The target was an Fe2OG dioxygenase domain-containing protein from Chlorophyta.

Target sequence, possibly a single domain of the protein: MQPQDGGFSPAVRDLLYERTGVDYDSCLINFYEDGKCGMRYHVDPLYGKWTPHQAVVSLGDTRTFIFREISDYDSRWLYRVSNGDMVHMFGDCQDRLQHCIRVERRADDAGPRMSLVFKQRIRGEDGAFLLP

Starting nanobody, numbered sequentially along the chain: QVQLVESGGGLVQAGGSLRLSCAASGFTLSDYNTYWYRQAPGKEREWVAAILDSEGNTRYADSVKGRFTISRDNAKNTVYLQMNSLKPEDTAVYYCNVANPFIILPRDEYWGQGTQVTVSA

Backbone model:
């Protein structure tokens, strides 16, 4: 699940900057064909490679996005993310919270959905990526 | 009840200054991202400035950098846009917009009704 560097339009990059203040440089895509497709609770490790900023833009059908505390699985926040919605993760999010796209009861409970996952590489003072 | 009220617009000569206010009620502005947008007649709405929840970081459109300053007064639950060195091209209705910094849902964002700024030559 490695994002592709520099592969998205200037208009999207500008919009992300305007809304998040972050100059994203990488994007990967996840497809969810129907309601039986989801993504289990996880974190996205930074690997010393990524800044803590991550923006997830939803396209297509509405799904349920859930954050939960790693230290207390009963502490959860549920969001219905529809076409054009964005989840912005930052700070200690990946250290403190897991997130998922909930699997629905039946395949026909949701139509196709795509997530665009934007990430930002750590750069040195010369502007080059700190790690490959 | 959640409300955003813009104020401070008016008529000003080029080179002058105005301070716009966006006062919030029903929620705490410091927990959210606050944005200023503007729309001139016959043009699409454009982004002007942002003050972001995470650390109060500010961002500006290139057309206003060095002239406009966005700030927040938490005690008054109000965000300001200080506009200096105004130009006729700054003439527009200015809108305050507030979004959750973690979950940006266009349908659940809050928008003010707008305040007119007119800059005469």
């Amino acid at each position: 699940m490695q994002p592709q560097d520099g592969g998205f339009s200037p208009a999207v990059r500008d919009l992300l900057y305007e809304r998040t203040g972050v100059d994203y440089d990488s994007c990967l895509i996840n497809f969810y064909e129907d309601g039986k497709c989801g993504m289990r609770y996880h974190v996205d490790p930074l690997y010393g490679k990524w800044t803590p900023h991550q923006a997830v833009v939803s396209l297509g059908d509405t799904r349920t996005f859930i954050f939960r505390e790693i230290s207390d699985y009963d502490s959860r926040w549920l969001y219905r993310v529809s076409n054009g919605d964005m989840v912005h993760m930052f700070g200690d999010c990946q250290d403190r919270l897991q997130h998922c796209i909930r699997v629905e009861r039946r395949a026909d409970d949701a139509g196709p959905r795509m997530s665009l996952v934007f990430k930002q590489r750590i750069r040195g003072e010369d502007g080059a990526f700190l790690l490959p | 009840q959640v409300q955003l009220v813009e104020s401070g617009g008016g008529l000003v000569q080029a080179g002058g200054s105005l301070r716009l206010s966006c006062a919030a009620s029903g929620f705490t502005l410091s927990d959210y991202n606050t944005y200023w947008y503007r729309q001139a007649p016959g043009k699409e709405r454009e982004w002007v400035a942002a003050i972001l929840d995470s650390e109060g970081n500010t961002r500006y459109a290139d057309s206003v950098k060095g002239r406009f300053t966005i700030s927040r007064d938490n005690a008054k639950n109000t965000v300001y846009l200080q506009m200096n060195s105004l130009k006729p091209e700054d003439t527009a209705v200015y809108y305050c917009n507030v979004a959750n910094p973690f979950i940006i849902l266009p349908r659940d964002e809050y928008w003010g009704q707008g305040t007119q700024v007119t800059v005469s030559a």

Every structure described here, and every gain, loss or lack of change in binding, was computed rather than measured.

The binder was first altered by Y35N, in CDR1, and its predicted grip on the target was greatly loosened. Y35 had rested against R19, in a helix of the target, and hydrogen-bonded to its backbone. Asparagine is probably too short to do either job. The mutant could not be placed reliably on the target, and the starting design was kept.

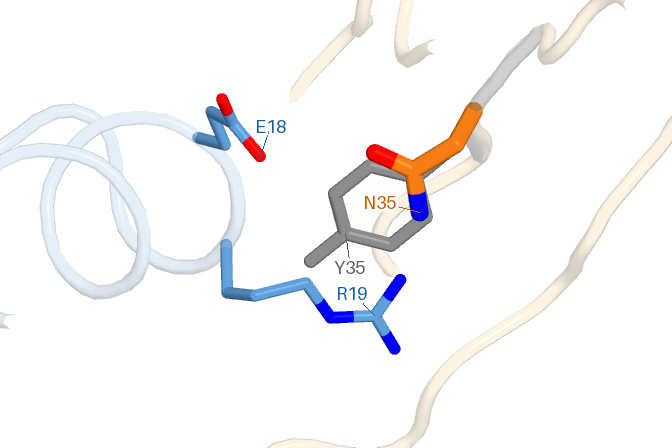
Y35N laid onto the earlier pose near E18 and R19, with the old side chain gray, the new one orange and target residues blue. These views use one predicted model apiece and draw its polar contacts as dashes; the discussion ignores those that don't recur across predictions.

In the S54G mutant, predicted recognition of the target was about equal to that of the starting design. Neither serine nor glycine at this CDR2 position made lasting contact with the target, so the interface apparently had little to lose. The serine stayed.

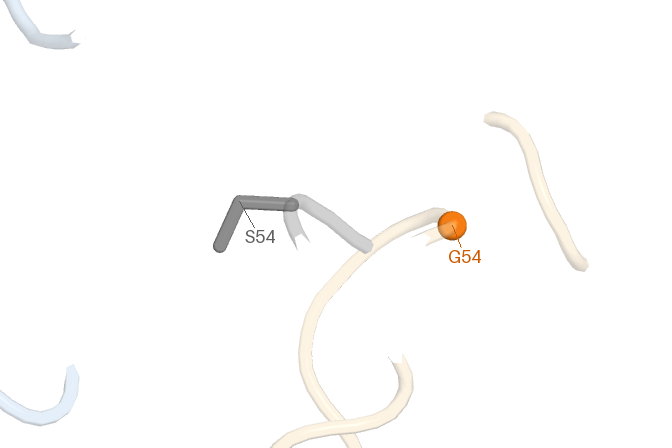
S54G, with the old binder laid onto the new pose and no target residue close enough to draw.

The I104L mutation, in CDR3, boosted predicted affinity. Both residues lay against the target's R19 and M86 and formed a backbone-to-backbone hydrogen bond with M86, which sits in a strand. The unchanged contacts do not explain the gain, although leucine, branching farther from the backbone, may have fitted the space more comfortably. This mutant became the best design so far.

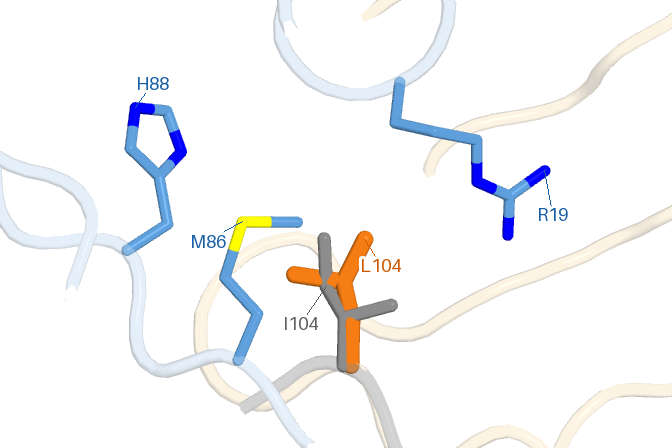
I104L with target residues R19, M86 and H88.

E109G, also in CDR3, was a large setback for predicted binding and was discarded. E109 had formed a salt bridge with the target's R19, whereas glycine kept no stable contact. The binder's Y37 and N97 also hydrogen-bonded to R19, so the glutamate probably supplied the countercharge for a closely surrounded arginine. Glycine may also have made the loop more flexible.

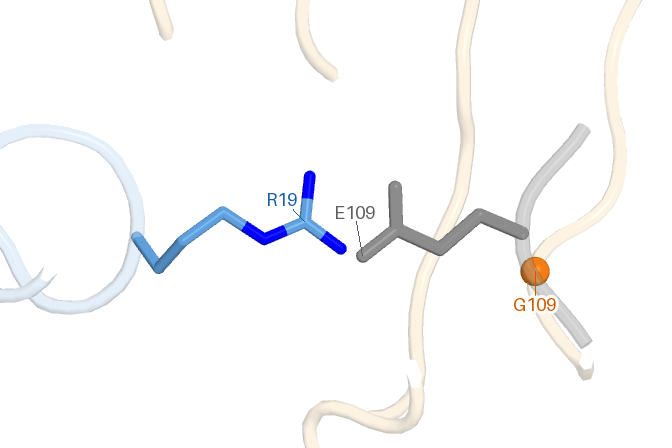
E109G with target residue R19.

N33W, in CDR1, came out as a heavy loss for predicted binding. N33 had only grazed the target's R19, while tryptophan pressed against the target's T20 and H88. New contacts would not by themselves explain a loss, but the large ring may have crowded the space between the target's helix and strand. N33 was retained.

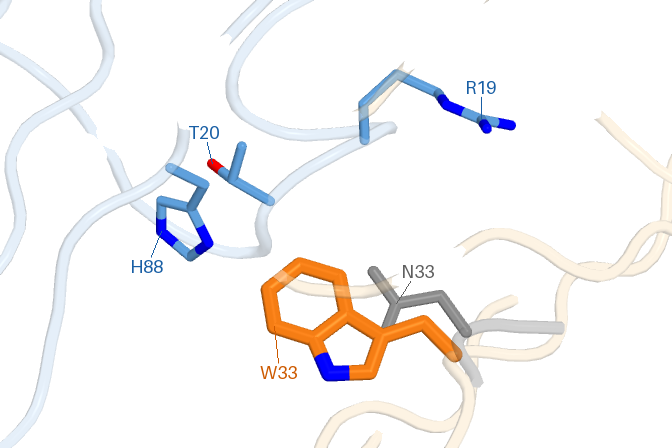
N33W with target residues R19, T20 and H88.

Y35R yielded a binder expected to grip the target far less firmly than the best design so far. The tyrosine's contacts with the target's R19 gave way to a complex with no dependable arrangement. Arginine has ample reach, but it lacks the aromatic ring and would bring a positive charge alongside another, a likely source of repulsion. It was not adopted.

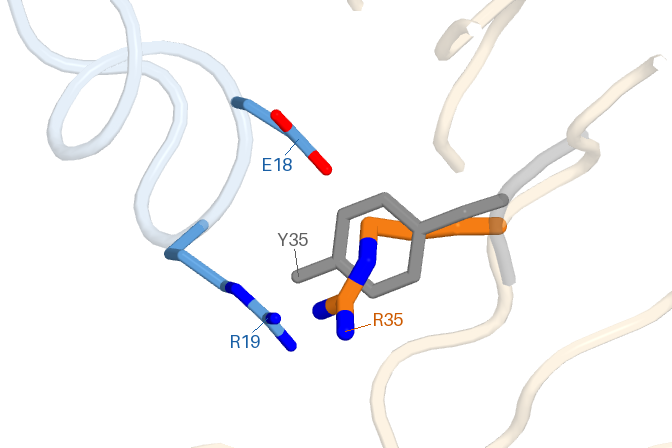
Y35R with target residues E18 and R19.

The binder was next altered by F102V, in CDR3, which tightened its predicted grip. F102 had shared a backbone hydrogen bond with the target's H88 and leaned on the target's F90. Valine preserved both interactions and also touched F67, in a target strand. A compact, β-branched side chain favors an extended backbone and may have nestled against these aromatic residues better than another ring could. The best design so far now carried F102V+I104L.

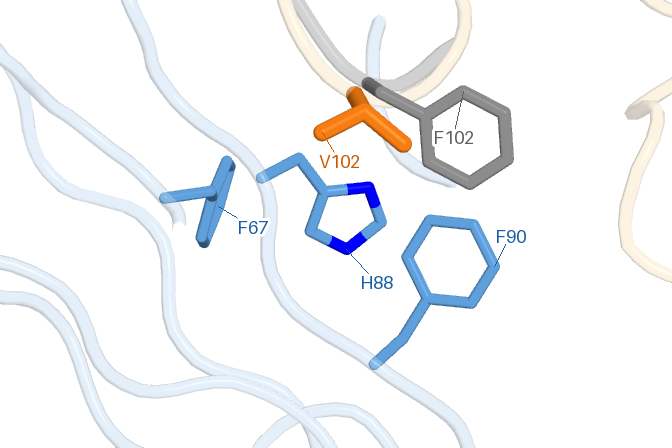
F102V with target residues F67, H88 and F90.

When Y35R was made on this new background, predicted recognition was far poorer than in the best design so far. Once more, replacing the tyrosine that held the target's R19 left no trustworthy binding geometry. The improved CDR3 evidently could not compensate, and Y35 remained.

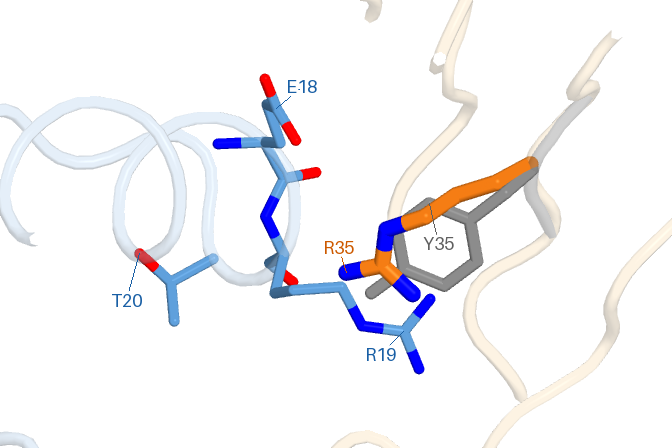
Y35R laid onto the earlier pose, with target residues E18, R19 and T20.

The I103M mutation raised the computed affinity. Like isoleucine, methionine at this CDR3 position sat against Y79 and V87, both in strands of the target. The difference appeared nearby, where the binder's P101 gained contact with the target's F90. The flexible, unbranched methionine may have let the loop settle more closely while still covering the hydrophobic patch. It was carried forward, making F102V+I103M+I104L the best design so far.

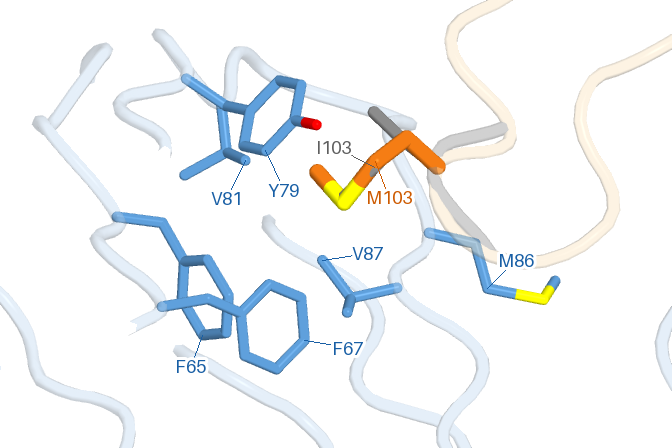
I103M with target residues F65, F67, Y79, V81, M86 and V87.

L52D, in CDR2, amounted to a severe setback in predicted binding. L52 had lightly brushed the target's R19, T20 and G21, and aspartate brushed only T20. The whole binder shifted, costing R59 its hydrogen bond to the backbone of target G21, P101 its contact with target F90, and V102 its contact with target F67. A carboxylate is costly to shield from water, which may explain how a lightly engaged position disturbed distant contacts. The leucine was kept.

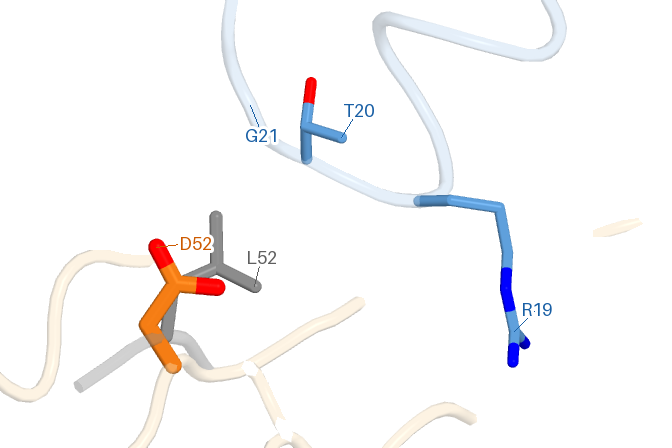
L52D with target residues R19, T20 and G21.

L104Y counted as a loss for predicted binding. In the best design so far, L104 lay against the target's M86 and hydrogen-bonded to it through the backbone. Tyrosine kept these interactions, reached the target's R19, T20 and H88, and added a hydrogen bond to the R19 backbone. However, the binder's P101 lost touch with target F90, suggesting that the ring was accommodated at the expense of the loop's fit. L104 stayed.

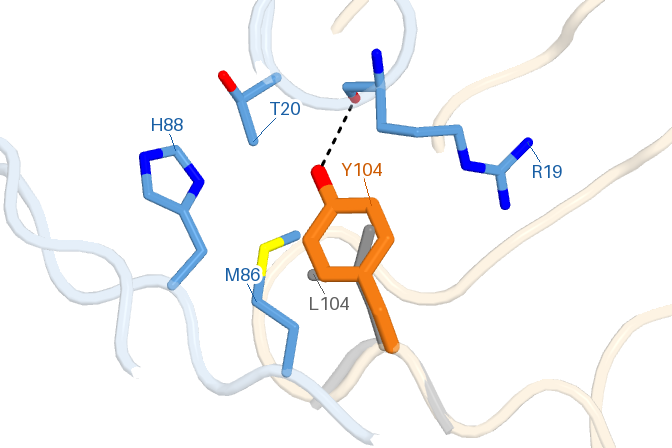
L104Y with target residues R19, T20, M86 and H88.

Y35F gave a binder modelled to hold the target less firmly, and it was set aside. Phenylalanine still rested on the target's R19 but had no hydroxyl to bond with that residue's backbone. The penalty was milder than with asparagine or arginine, which suggests that the ring did much of the work and the hydroxyl added to it.

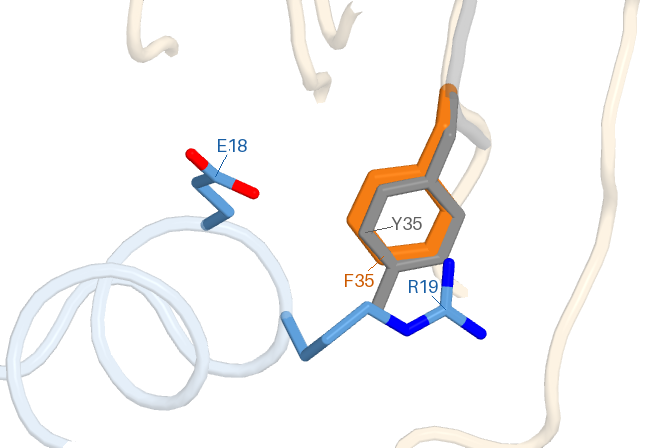
Y35F with target residues E18 and R19.

Altering the binder by V102Y sharply weakened its predicted grip. Tyrosine maintained the backbone bond to the target's H88 and the contact with F90, but not valine's contact with target F67. The binder's P101 also came away from F90. Together with the original phenylalanine, this suggested that an aromatic ring was too bulky here, and valine was retained.

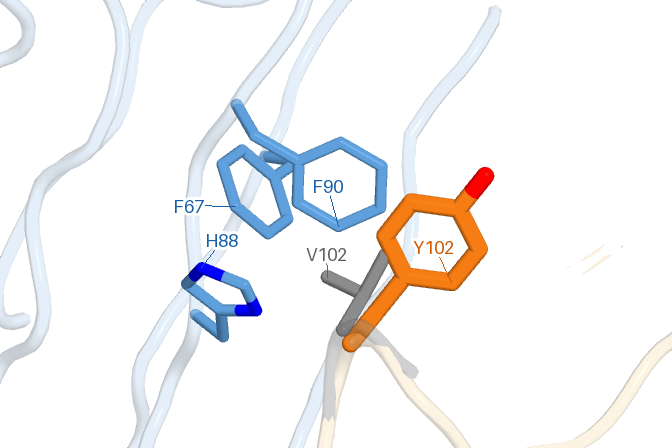
V102Y with target residues F67, H88 and F90.

In the Y35N mutant of the best design so far, predicted recognition was far poorer than in its parent. As on the starting background, no convincing complex emerged without the tyrosine's ring and hydroxyl against the target's R19. The CDR3 mutations did not rescue it, and it was dropped.

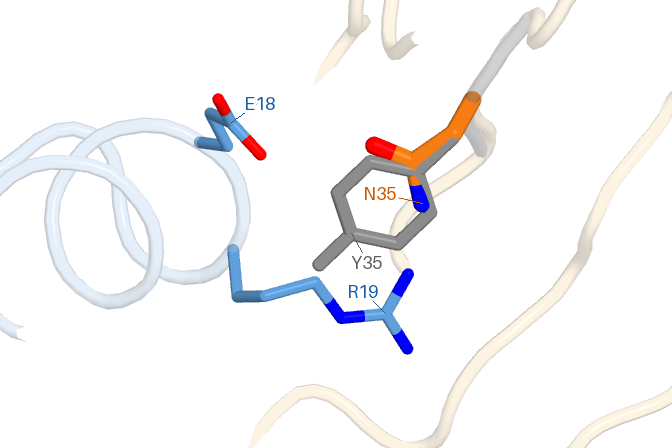
Y35N laid onto the earlier pose, with target residues E18 and R19.

The R59W mutation, in CDR2, badly compromised predicted affinity and was not kept. R59 had stretched along the target's Y17 and G21 and hydrogen-bonded to the backbone of G21, just past the helix. With tryptophan, the binder's position became uncertain. A rigid, bulky ring probably could not reproduce the reach and hydrogen bonding of arginine.

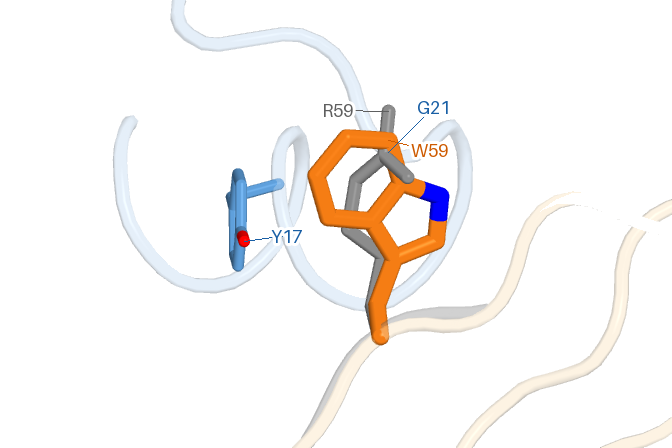
R59W laid onto the earlier pose, with target residues Y17 and G21.

The best design overall was F102V+I103M+I104L, predicted to bind far better than the starting nanobody, with a confidently modelled interface.

Final sequence: QVQLVESGGGLVQAGGSLRLSCAASGFTLSDYNTYWYRQAPGKEREWVAAILDSEGNTRYADSVKGRFTISRDNAKNTVYLQMNSLKPEDTAVYYCNVANPVMLLPRDEYWGQGTQVTVSA

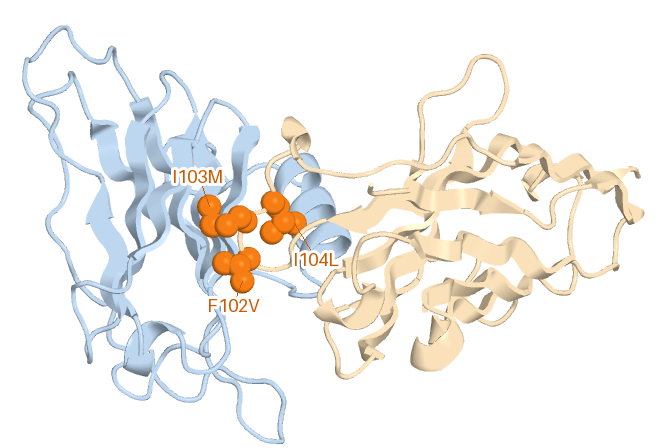
The final complex, with the target pale blue, the binder pale orange and the side chains that differ from the start as orange spheres.

The predictions favor a binder that holds both the target's helix around R19 and its strand from D85 to H88. At the helix, R19 calls for tyrosine at binder position 35, supplying both ring and hydroxyl, and a negative charge at 109. The binder's R59 is worth keeping for its hold on target Y17 and G21. Binder residues Y37 and N97 also bond to R19, and W47 covers target Y17 and E18, though these were never varied.

Along the strand, the predictions favor backbone hydrogen bonds from CDR3 to the target's M86 and H88, supported by nonaromatic hydrophobic side chains: valine at 102 against target F67 and F90, methionine at 103 against Y79 and V87, and leucine at 104 against M86. Nearby, the binder's untested L105, P106 and R107 engage target D85, the arginine through a salt bridge. The changes to avoid are aromatic bulk at binder positions 33, 59, 102 and 104, aspartate at 52, and loss of Y35 or E109. Against this target, a snug fit appears to matter more than added contacts.